# Replacements in a minibinder against a sigma factor region 4 protein

The target is a Sorangium cellulosum protein containing an RNA polymerase sigma factor 70 region 4 type 2 domain; the sequence here may cover only that domain. Its binding site is mostly helical, with leucine and valine side chains among charged and polar ones, and extends into adjoining loops.

Target sequence: MPLVTGEEPSPHGPVEARSVLEVLRLVDPRERAVLVLVGTGEDVTEVARVLRVPVGTAFTRLRRGRRRLAAMLARWPPRRRS

Starting binder, 93 residues in five helices: SEEEKEKKIAIGFKRFLKLNGIKGEDSIREVLSSPRLLGQLILMVDLIEKVPNLSDEQIEKLMEKIVEIFRKGPGKEAIKEYNKLVKEVAKKQ

The two are predicted to dock like this:
Amino acid sequence: MPLVTGEEPSPHGPVEARSVLEVLRLVDPRERAVLVLVGTGEDVTEVARVLRVPVGTAFTRLRRGRRRLAAMLARWPPRRRS
Amino acid sequence: SEEEKEKKIAIGFKRFLKLNGIKGEDSIREVLSSPRLLGQLILMVDLIEKVPNLSDEQIEKLMEKIVEIFRKGPGKEAIKEYNKLVKEVAKKQ
């Protein structure tokens, strides 16, 4: 098989960047904050403390953010067709 | 402009993938499936949106710093250090 890298010059330039932006627009800033803190290794209880929100709110934001991203990935079409 | 932002995100994303050793056709799916990678991506976009006029070299170096922030551990310090980074970079422009 040829090289697996798809990063060779694309005639469309920032196609991946637009995909990143579209994905992140689905996630509310408060949900993004929770996702970032979880990404640094914090558990949800500590996330709630850092953000000064109830623990249930932190769980809800995490679940919503993850659900929106999963739904986007499930809908997202293949990159190209020949 | 939106086009300039997309170009900067493309540069940052390419560096981000290299720093994290991500290869393959489905890099966006891999990133979105990892809490650590997703967090770094969110901060990269946030930084580019908050600090206009970053050069390509600046974006690449800042991506290195974002990855390092995630290496340091617990999240409250990561957020504090990130906010400090944004302020420092904005002032140097």

All structures and outcomes here are computed predictions about the interface, not measurements. Each variant is made from, and compared with, the best design so far, called the baseline. Replacements are always in the binder.

## Ile9→Val

Ile9→Val is predicted to bind better and becomes the baseline. In helix 1, isoleucine rests against target Ala17 and Leu21; valine keeps both and also reaches Val20. Being one carbon smaller but still branched and nonpolar, it may let the helices fit more closely.

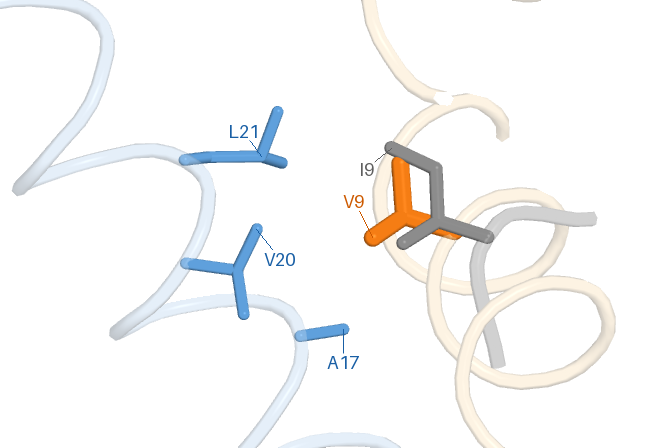
Ile9→Val, with the old side chain in gray, the new one in orange, and target Ala17, Val20 and Leu21 in blue. Throughout, dashed lines are the polar contacts of just the one model drawn; the text counts only contacts that most of the models share.

## Gly39→Leu

With Gly39→Leu, the design is a far poorer predicted binder, so glycine stays. This helix 3 residue only grazes target Leu35 and Val36, yet leucine leaves the binder with no reliable placement. The helix probably passes too close to the target to admit a bulky side chain.

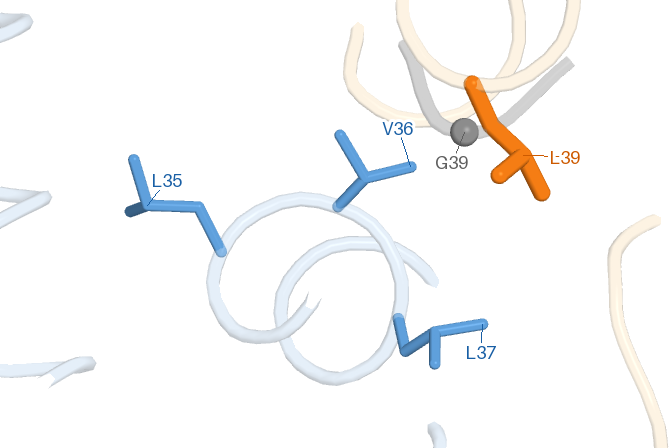
Gly39→Leu beside target Leu35, Val36 and Leu37.

## Glu6→Phe and Gly73→Glu

Together, Glu6→Phe and Gly73→Glu give a poorer predicted binder and are dropped. In helix 1, phenylalanine still meets target Arg18 but gives up glutamate's salt bridge to it and its contact with target Leu21. Binder loop position 73 skims target Thr40 either way. The lost charge pair is a plausible cost, even though binder Glu49 gains one with target Arg25.

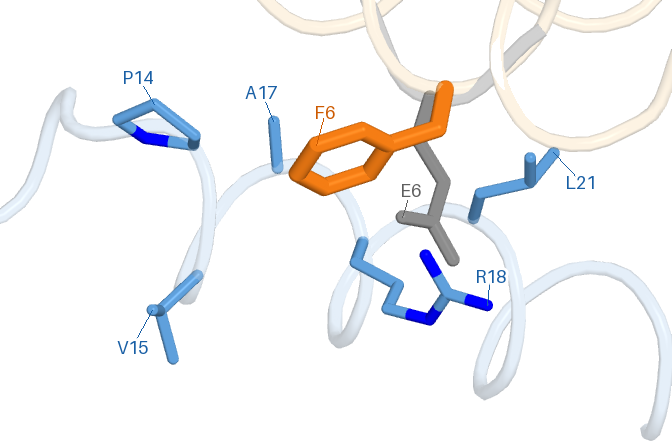
Glu6→Phe with target Ala17, Arg18 and Leu21.

## Ile28→Leu and Pro74→Lys

The variant carrying Ile28→Leu and Pro74→Lys is predicted to bind better, and both replacements enter the baseline. In helix 2, leucine keeps target Trp76 and adds Val20. The loop proline only brushes target Thr40 and Glu42, whereas lysine lies against both and Gly41, bringing a positive charge toward the acid. Binder Ile42 also gains target Leu24. Either replacement could account for the improvement.

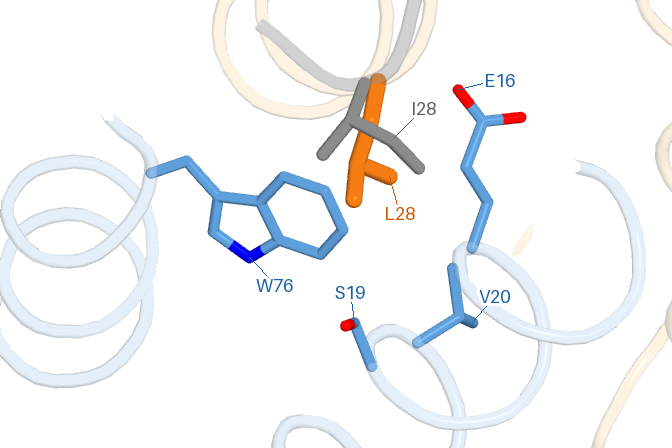
Ile28→Leu among target Glu16, Ser19, Val20 and Trp76.

## Val9→Met and Ala78→Leu

Combining Val9→Met with Ala78→Leu makes a much poorer predicted binder, and neither is kept. Methionine retains target Leu21 but loses Ala17, while position 78 in helix 5 stays against target Thr40. Binder Lys5, Glu6 and Arg29 also lose contacts, suggesting that one or both larger side chains shift the binder out of its close fit.

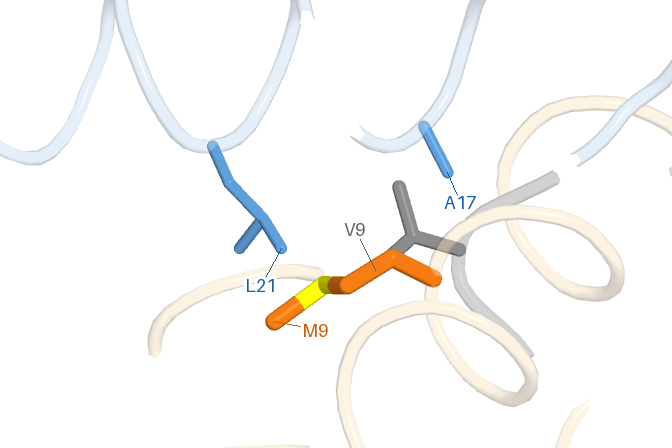
Val9→Met next to target Ala17 and Leu21.

## Leu43→Phe and Lys74→Asn

Leu43→Phe with Lys74→Asn is predicted to bind worse, leaving the baseline unchanged. In helix 3, phenylalanine meets target Val36 as leucine does. The shorter, neutral asparagine loses target Gly41 and hardly reaches Thr40 and Glu42. That may outweigh a new backbone hydrogen bond from binder Gly75 to target Glu42, though the phenylalanine could also contribute.

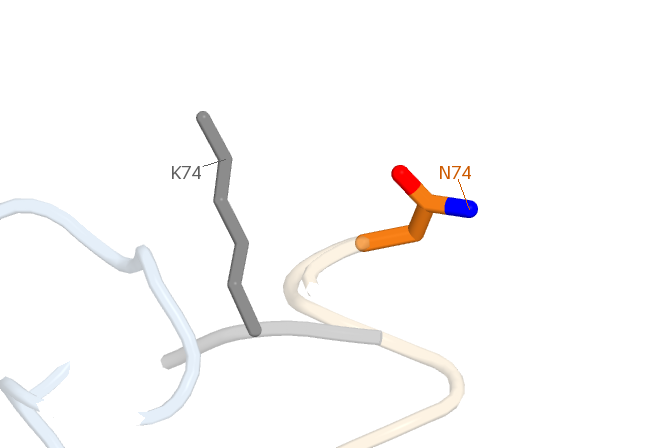
Lys74→Asn, with the old binder laid onto the new pose and no target residue close enough to draw.

## Lys74→Asn and Gly75→Tyr

Pairing Lys74→Asn with Gly75→Tyr yields a far poorer predicted binder, and the pair is discarded. Asparagine holds none of lysine's contacts with target Thr40, Gly41 and Glu42. Tyrosine reaches target Glu42 and Val50, but glycine's backbone hydrogen bond to target Thr40 disappears. The loop may depend on a backbone shape that glycine adopts easily.

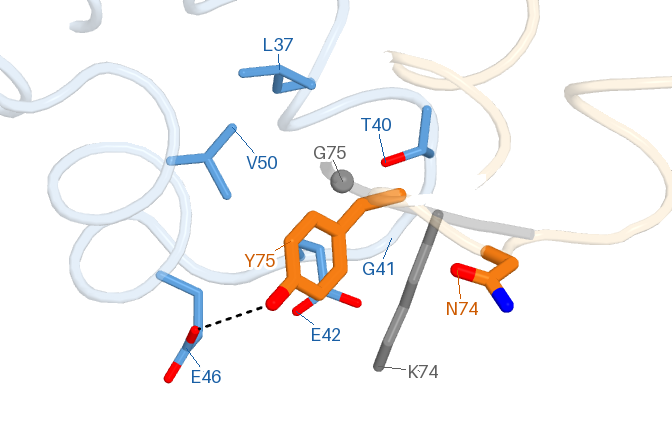
Gly75→Tyr and Lys74→Asn near target Thr40, Gly41, Glu42 and Val50.

## Glu25→Trp and Ile42→Gln

The variant with Glu25→Trp and Ile42→Gln is predicted to bind far worse and is set aside. Tryptophan gives a previously unengaged loop position contacts with target Pro78 and Arg80. In helix 3, isoleucine sits among target Leu24, Arg32, Leu35 and Val36; glutamine loses Leu35 and hydrogen-bonds to the Arg32 backbone. Burying a polar amide in this largely nonpolar patch probably costs more than the bond returns.

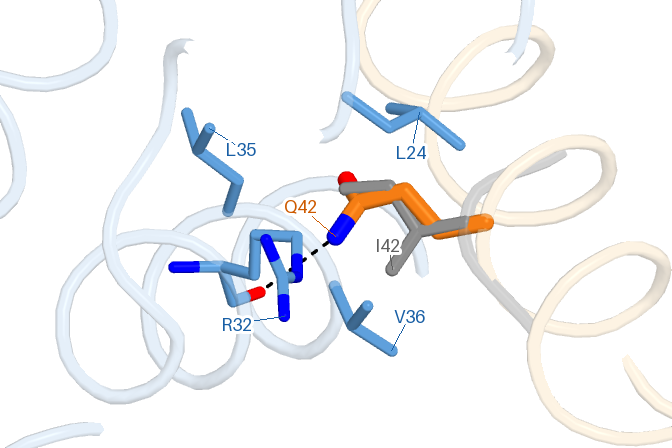
Ile42→Gln among target Leu24, Arg32, Leu35 and Val36.

## Leu41→Ile and Phe70→Asn

A poorer predicted binder results from Leu41→Ile and Phe70→Asn, so the baseline stands. In helix 3, leucine's contact with target Val20 gives way to glancing ones with Val20 and Leu24. In helix 4, asparagine scarcely reaches target Gly39 and Thr40, which the phenyl ring covers. Looser packing at either site could explain the loss.

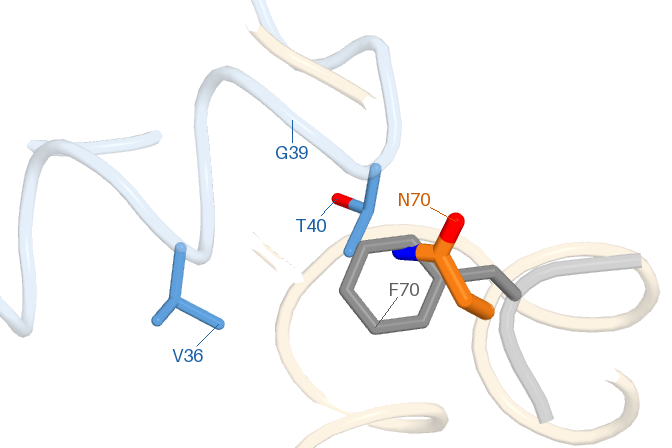
Phe70→Asn facing target Val36, Gly39 and Thr40.

## Lys5→Trp and Leu43→Val

With Lys5→Trp and Leu43→Val, the design is predicted to bind worse, and neither carries forward. In helix 1, tryptophan keeps target Leu21 and removes a positive charge near target Arg25, while valine keeps target Val36. However, binder Glu6, Phe70 and Lys74 lose contacts with target Arg18, Gly39 and Thr40 respectively, so the cost may be spread across the interface.

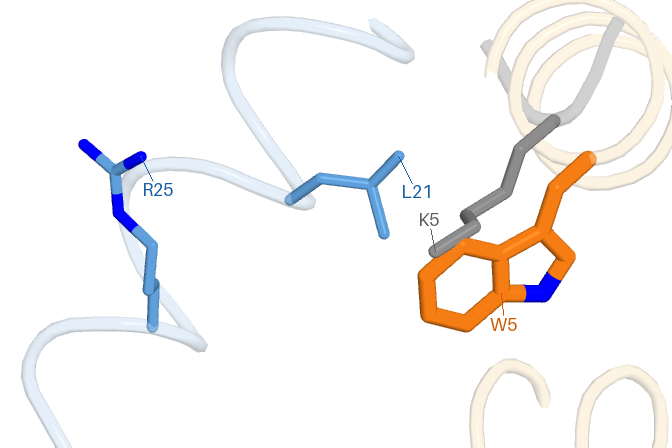
Lys5→Trp beside target Leu21 and Arg25.

## Leu28→Gln and Leu43→Ala

Leu28→Gln plus Leu43→Ala is a much poorer predicted binder, and both leucines stay. Binder Leu28 rests on target Val20 and Trp76, and binder Leu43 on target Val36; without them, no dependable complex emerges. Lost nonpolar packing is a likely cause, but each position's share is unknown.

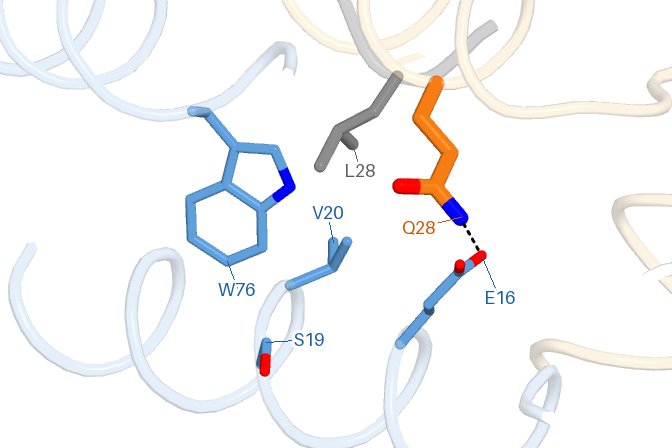
Leu28→Gln with target Glu16, Ser19, Val20 and Trp76.

## Arg15→Ala

Arg15→Ala is predicted to bind about as well as the baseline and is not adopted. Neither side chain at this helix 1 position makes lasting contact with the target, which fits the neutral result.

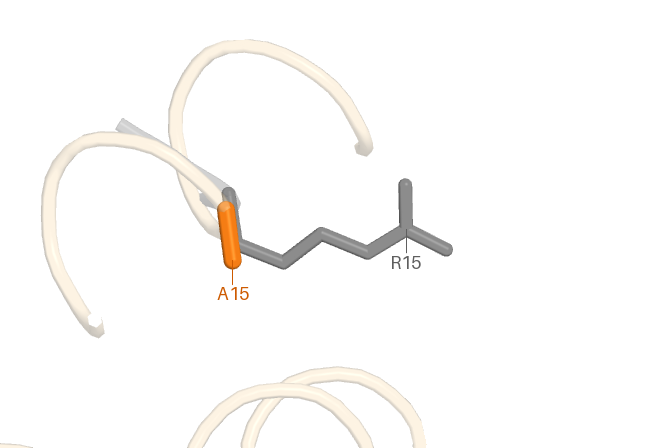
Arg15→Ala, with no target residue near enough to show.

## Phe16→Leu and Gly73→Tyr

Phe16→Leu and Gly73→Tyr produce a better predicted binder, which becomes the baseline. Position 16 in helix 1 has no consistent target contact before or after, and position 73 still only skims target Thr40. Elsewhere, binder Asp26 gains a hydrogen bond to target Trp76, while binder Lys74 loses target Thr40. The replaced residues' own contacts do not explain the gain.

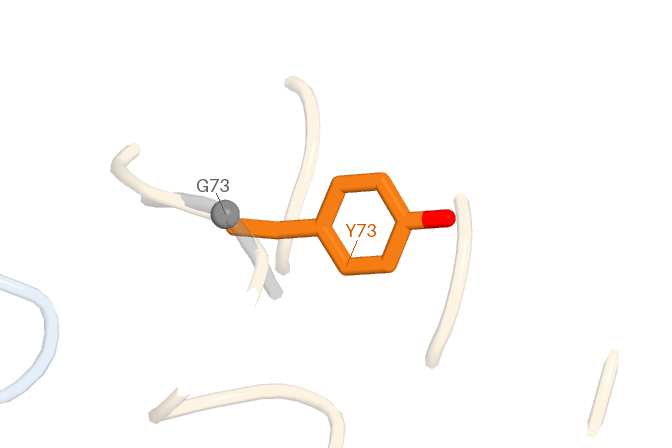
Gly73→Tyr, with no target residue within drawing range.

## Asp26→Phe

Asp26→Phe is predicted to bind worse, so aspartate remains. This loop position trades its hydrogen bond to target Trp76 for contact with target Pro11 and His12. Among other shifts, binder Arg29 loses its hydrogen bond to the backbone of target Leu73. These polar links appear to be worth more than the added ring contacts.

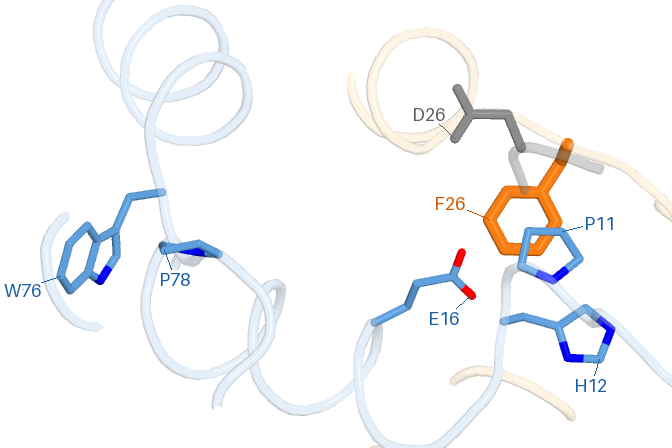
Asp26→Phe near target Pro11, His12 and Trp76.

## Phe13→Glu and Phe70→Leu

The variant combining Phe13→Glu and Phe70→Leu is a poorer predicted binder and is dropped. Position 13 in helix 1 moves from target Glu16 to Val20, and binder Glu6 loses its salt bridge to target Arg18. Leucine loses target Gly39 and only brushes Thr40. An acid near target Glu16, the missing ring at position 70, or both may be responsible.

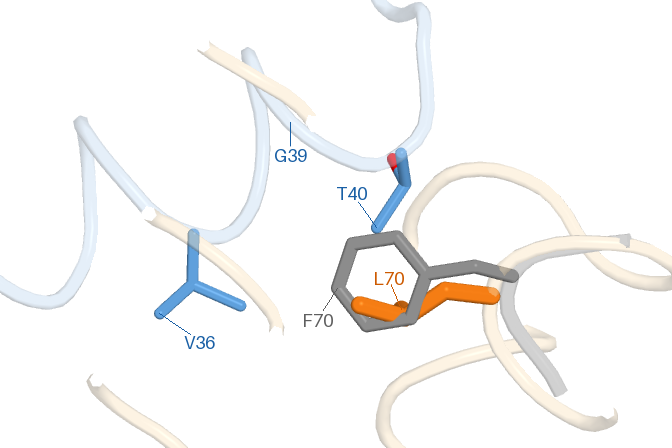
Phe70→Leu opposite target Val36, Gly39 and Thr40.

## Glu25→Tyr and Leu28→Ser

Glu25→Tyr with Leu28→Ser is predicted to bind worse, and the baseline holds. Tyrosine reaches target Arg79 and Arg80, where glutamate has no stable partner. Serine still touches target Glu16 and Trp76 and adds hydrogen bonding to Glu16, but binder Asp26 loses its bond to target Trp76. The new contacts seem not to make up for that bond and leucine's nonpolar bulk.

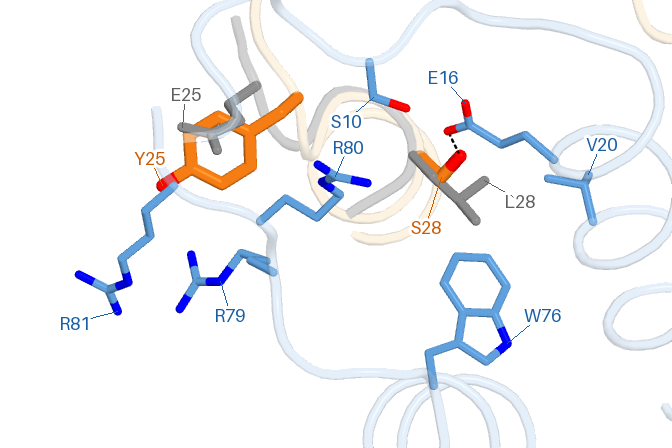
Leu28→Ser and Glu25→Tyr with target Glu16, Trp76, Arg79 and Arg80.

## Glu25→Asp and Phe70→Lys

With Glu25→Asp and Phe70→Lys, the design is predicted to bind far worse, and neither is retained. Neither acid at position 25 engages the target. Lysine keeps target Thr40 and hydrogen-bonds to the backbone of target Gly39, but binder Asp26 and Ile42 lose target Trp76 and Leu24 respectively, despite gains elsewhere. A flexible, charged chain is probably a poor substitute for the flat ring.

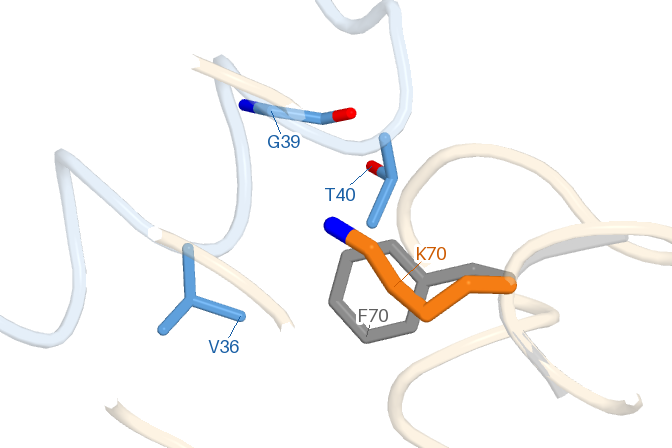
Phe70→Lys beside target Val36, Gly39 and Thr40.

## The final design

The best design overall carries Ile9→Val, Phe16→Leu, Ile28→Leu, Gly73→Tyr and Pro74→Lys. It is predicted to bind far better than the starting binder, and its interface is modelled with confidence.

Final sequence: SEEEKEKKVAIGFKRLLKLNGIKGEDSLREVLSSPRLLGQLILMVDLIEKVPNLSDEQIEKLMEKIVEIFRKYKGKEAIKEYNKLVKEVAKKQ

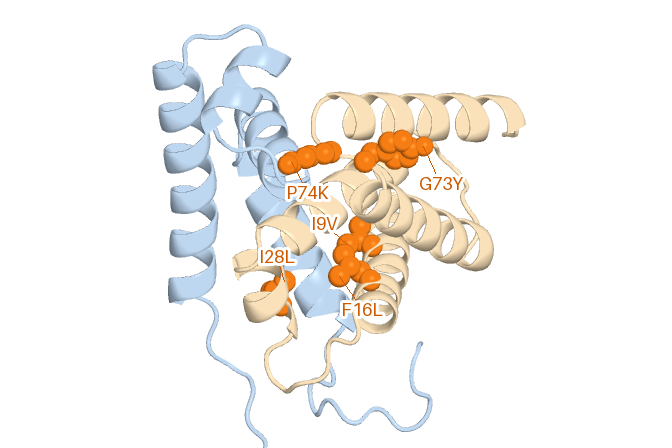
The whole final complex, with the target in pale blue, the binder in pale orange, and side chains that differ from the start as orange spheres.

## What this target wants from a binder

The predictions favor an aliphatic face on binder helix 3, where Leu38, Leu41, Ile42, Leu43 and Val45 together cover target Val20, Leu24, Leu35, Val36 and Leu69. Glycine at binder position 39 appears to allow the close approach. In helix 1, they favor compact Val9 against target Ala17 and Leu21, with binder Glu2 and Glu6 pairing with target Arg25 and Arg18. Binder Glu2, Leu38 and Val45 are never varied, so their roles rest on modelled contacts alone.

Around target Leu73 and Trp76, the favored arrangement is a nonpolar binder Leu28 flanked by hydrogen bonds from Asp26 and Arg29. Along target Gly39 to Glu42, it is the binder's aromatic Phe70, long, positive Lys74 and backbone-bonding Gly75. The preferences at binder positions 6, 28, 41, 42, 43, 70, 74 and 75 come from paired replacements and are less certain than those at 9, 26 and 39.

The predictions argue against bulk at binder position 39 and a ring at 26, and more tentatively against larger residues at 9, 75 and 78 or polar ones at 28, 42 and 70. Aromatic residues at 25 or 26 add contacts near the ends of the target chain, but every variant carrying one is a poorer predicted binder.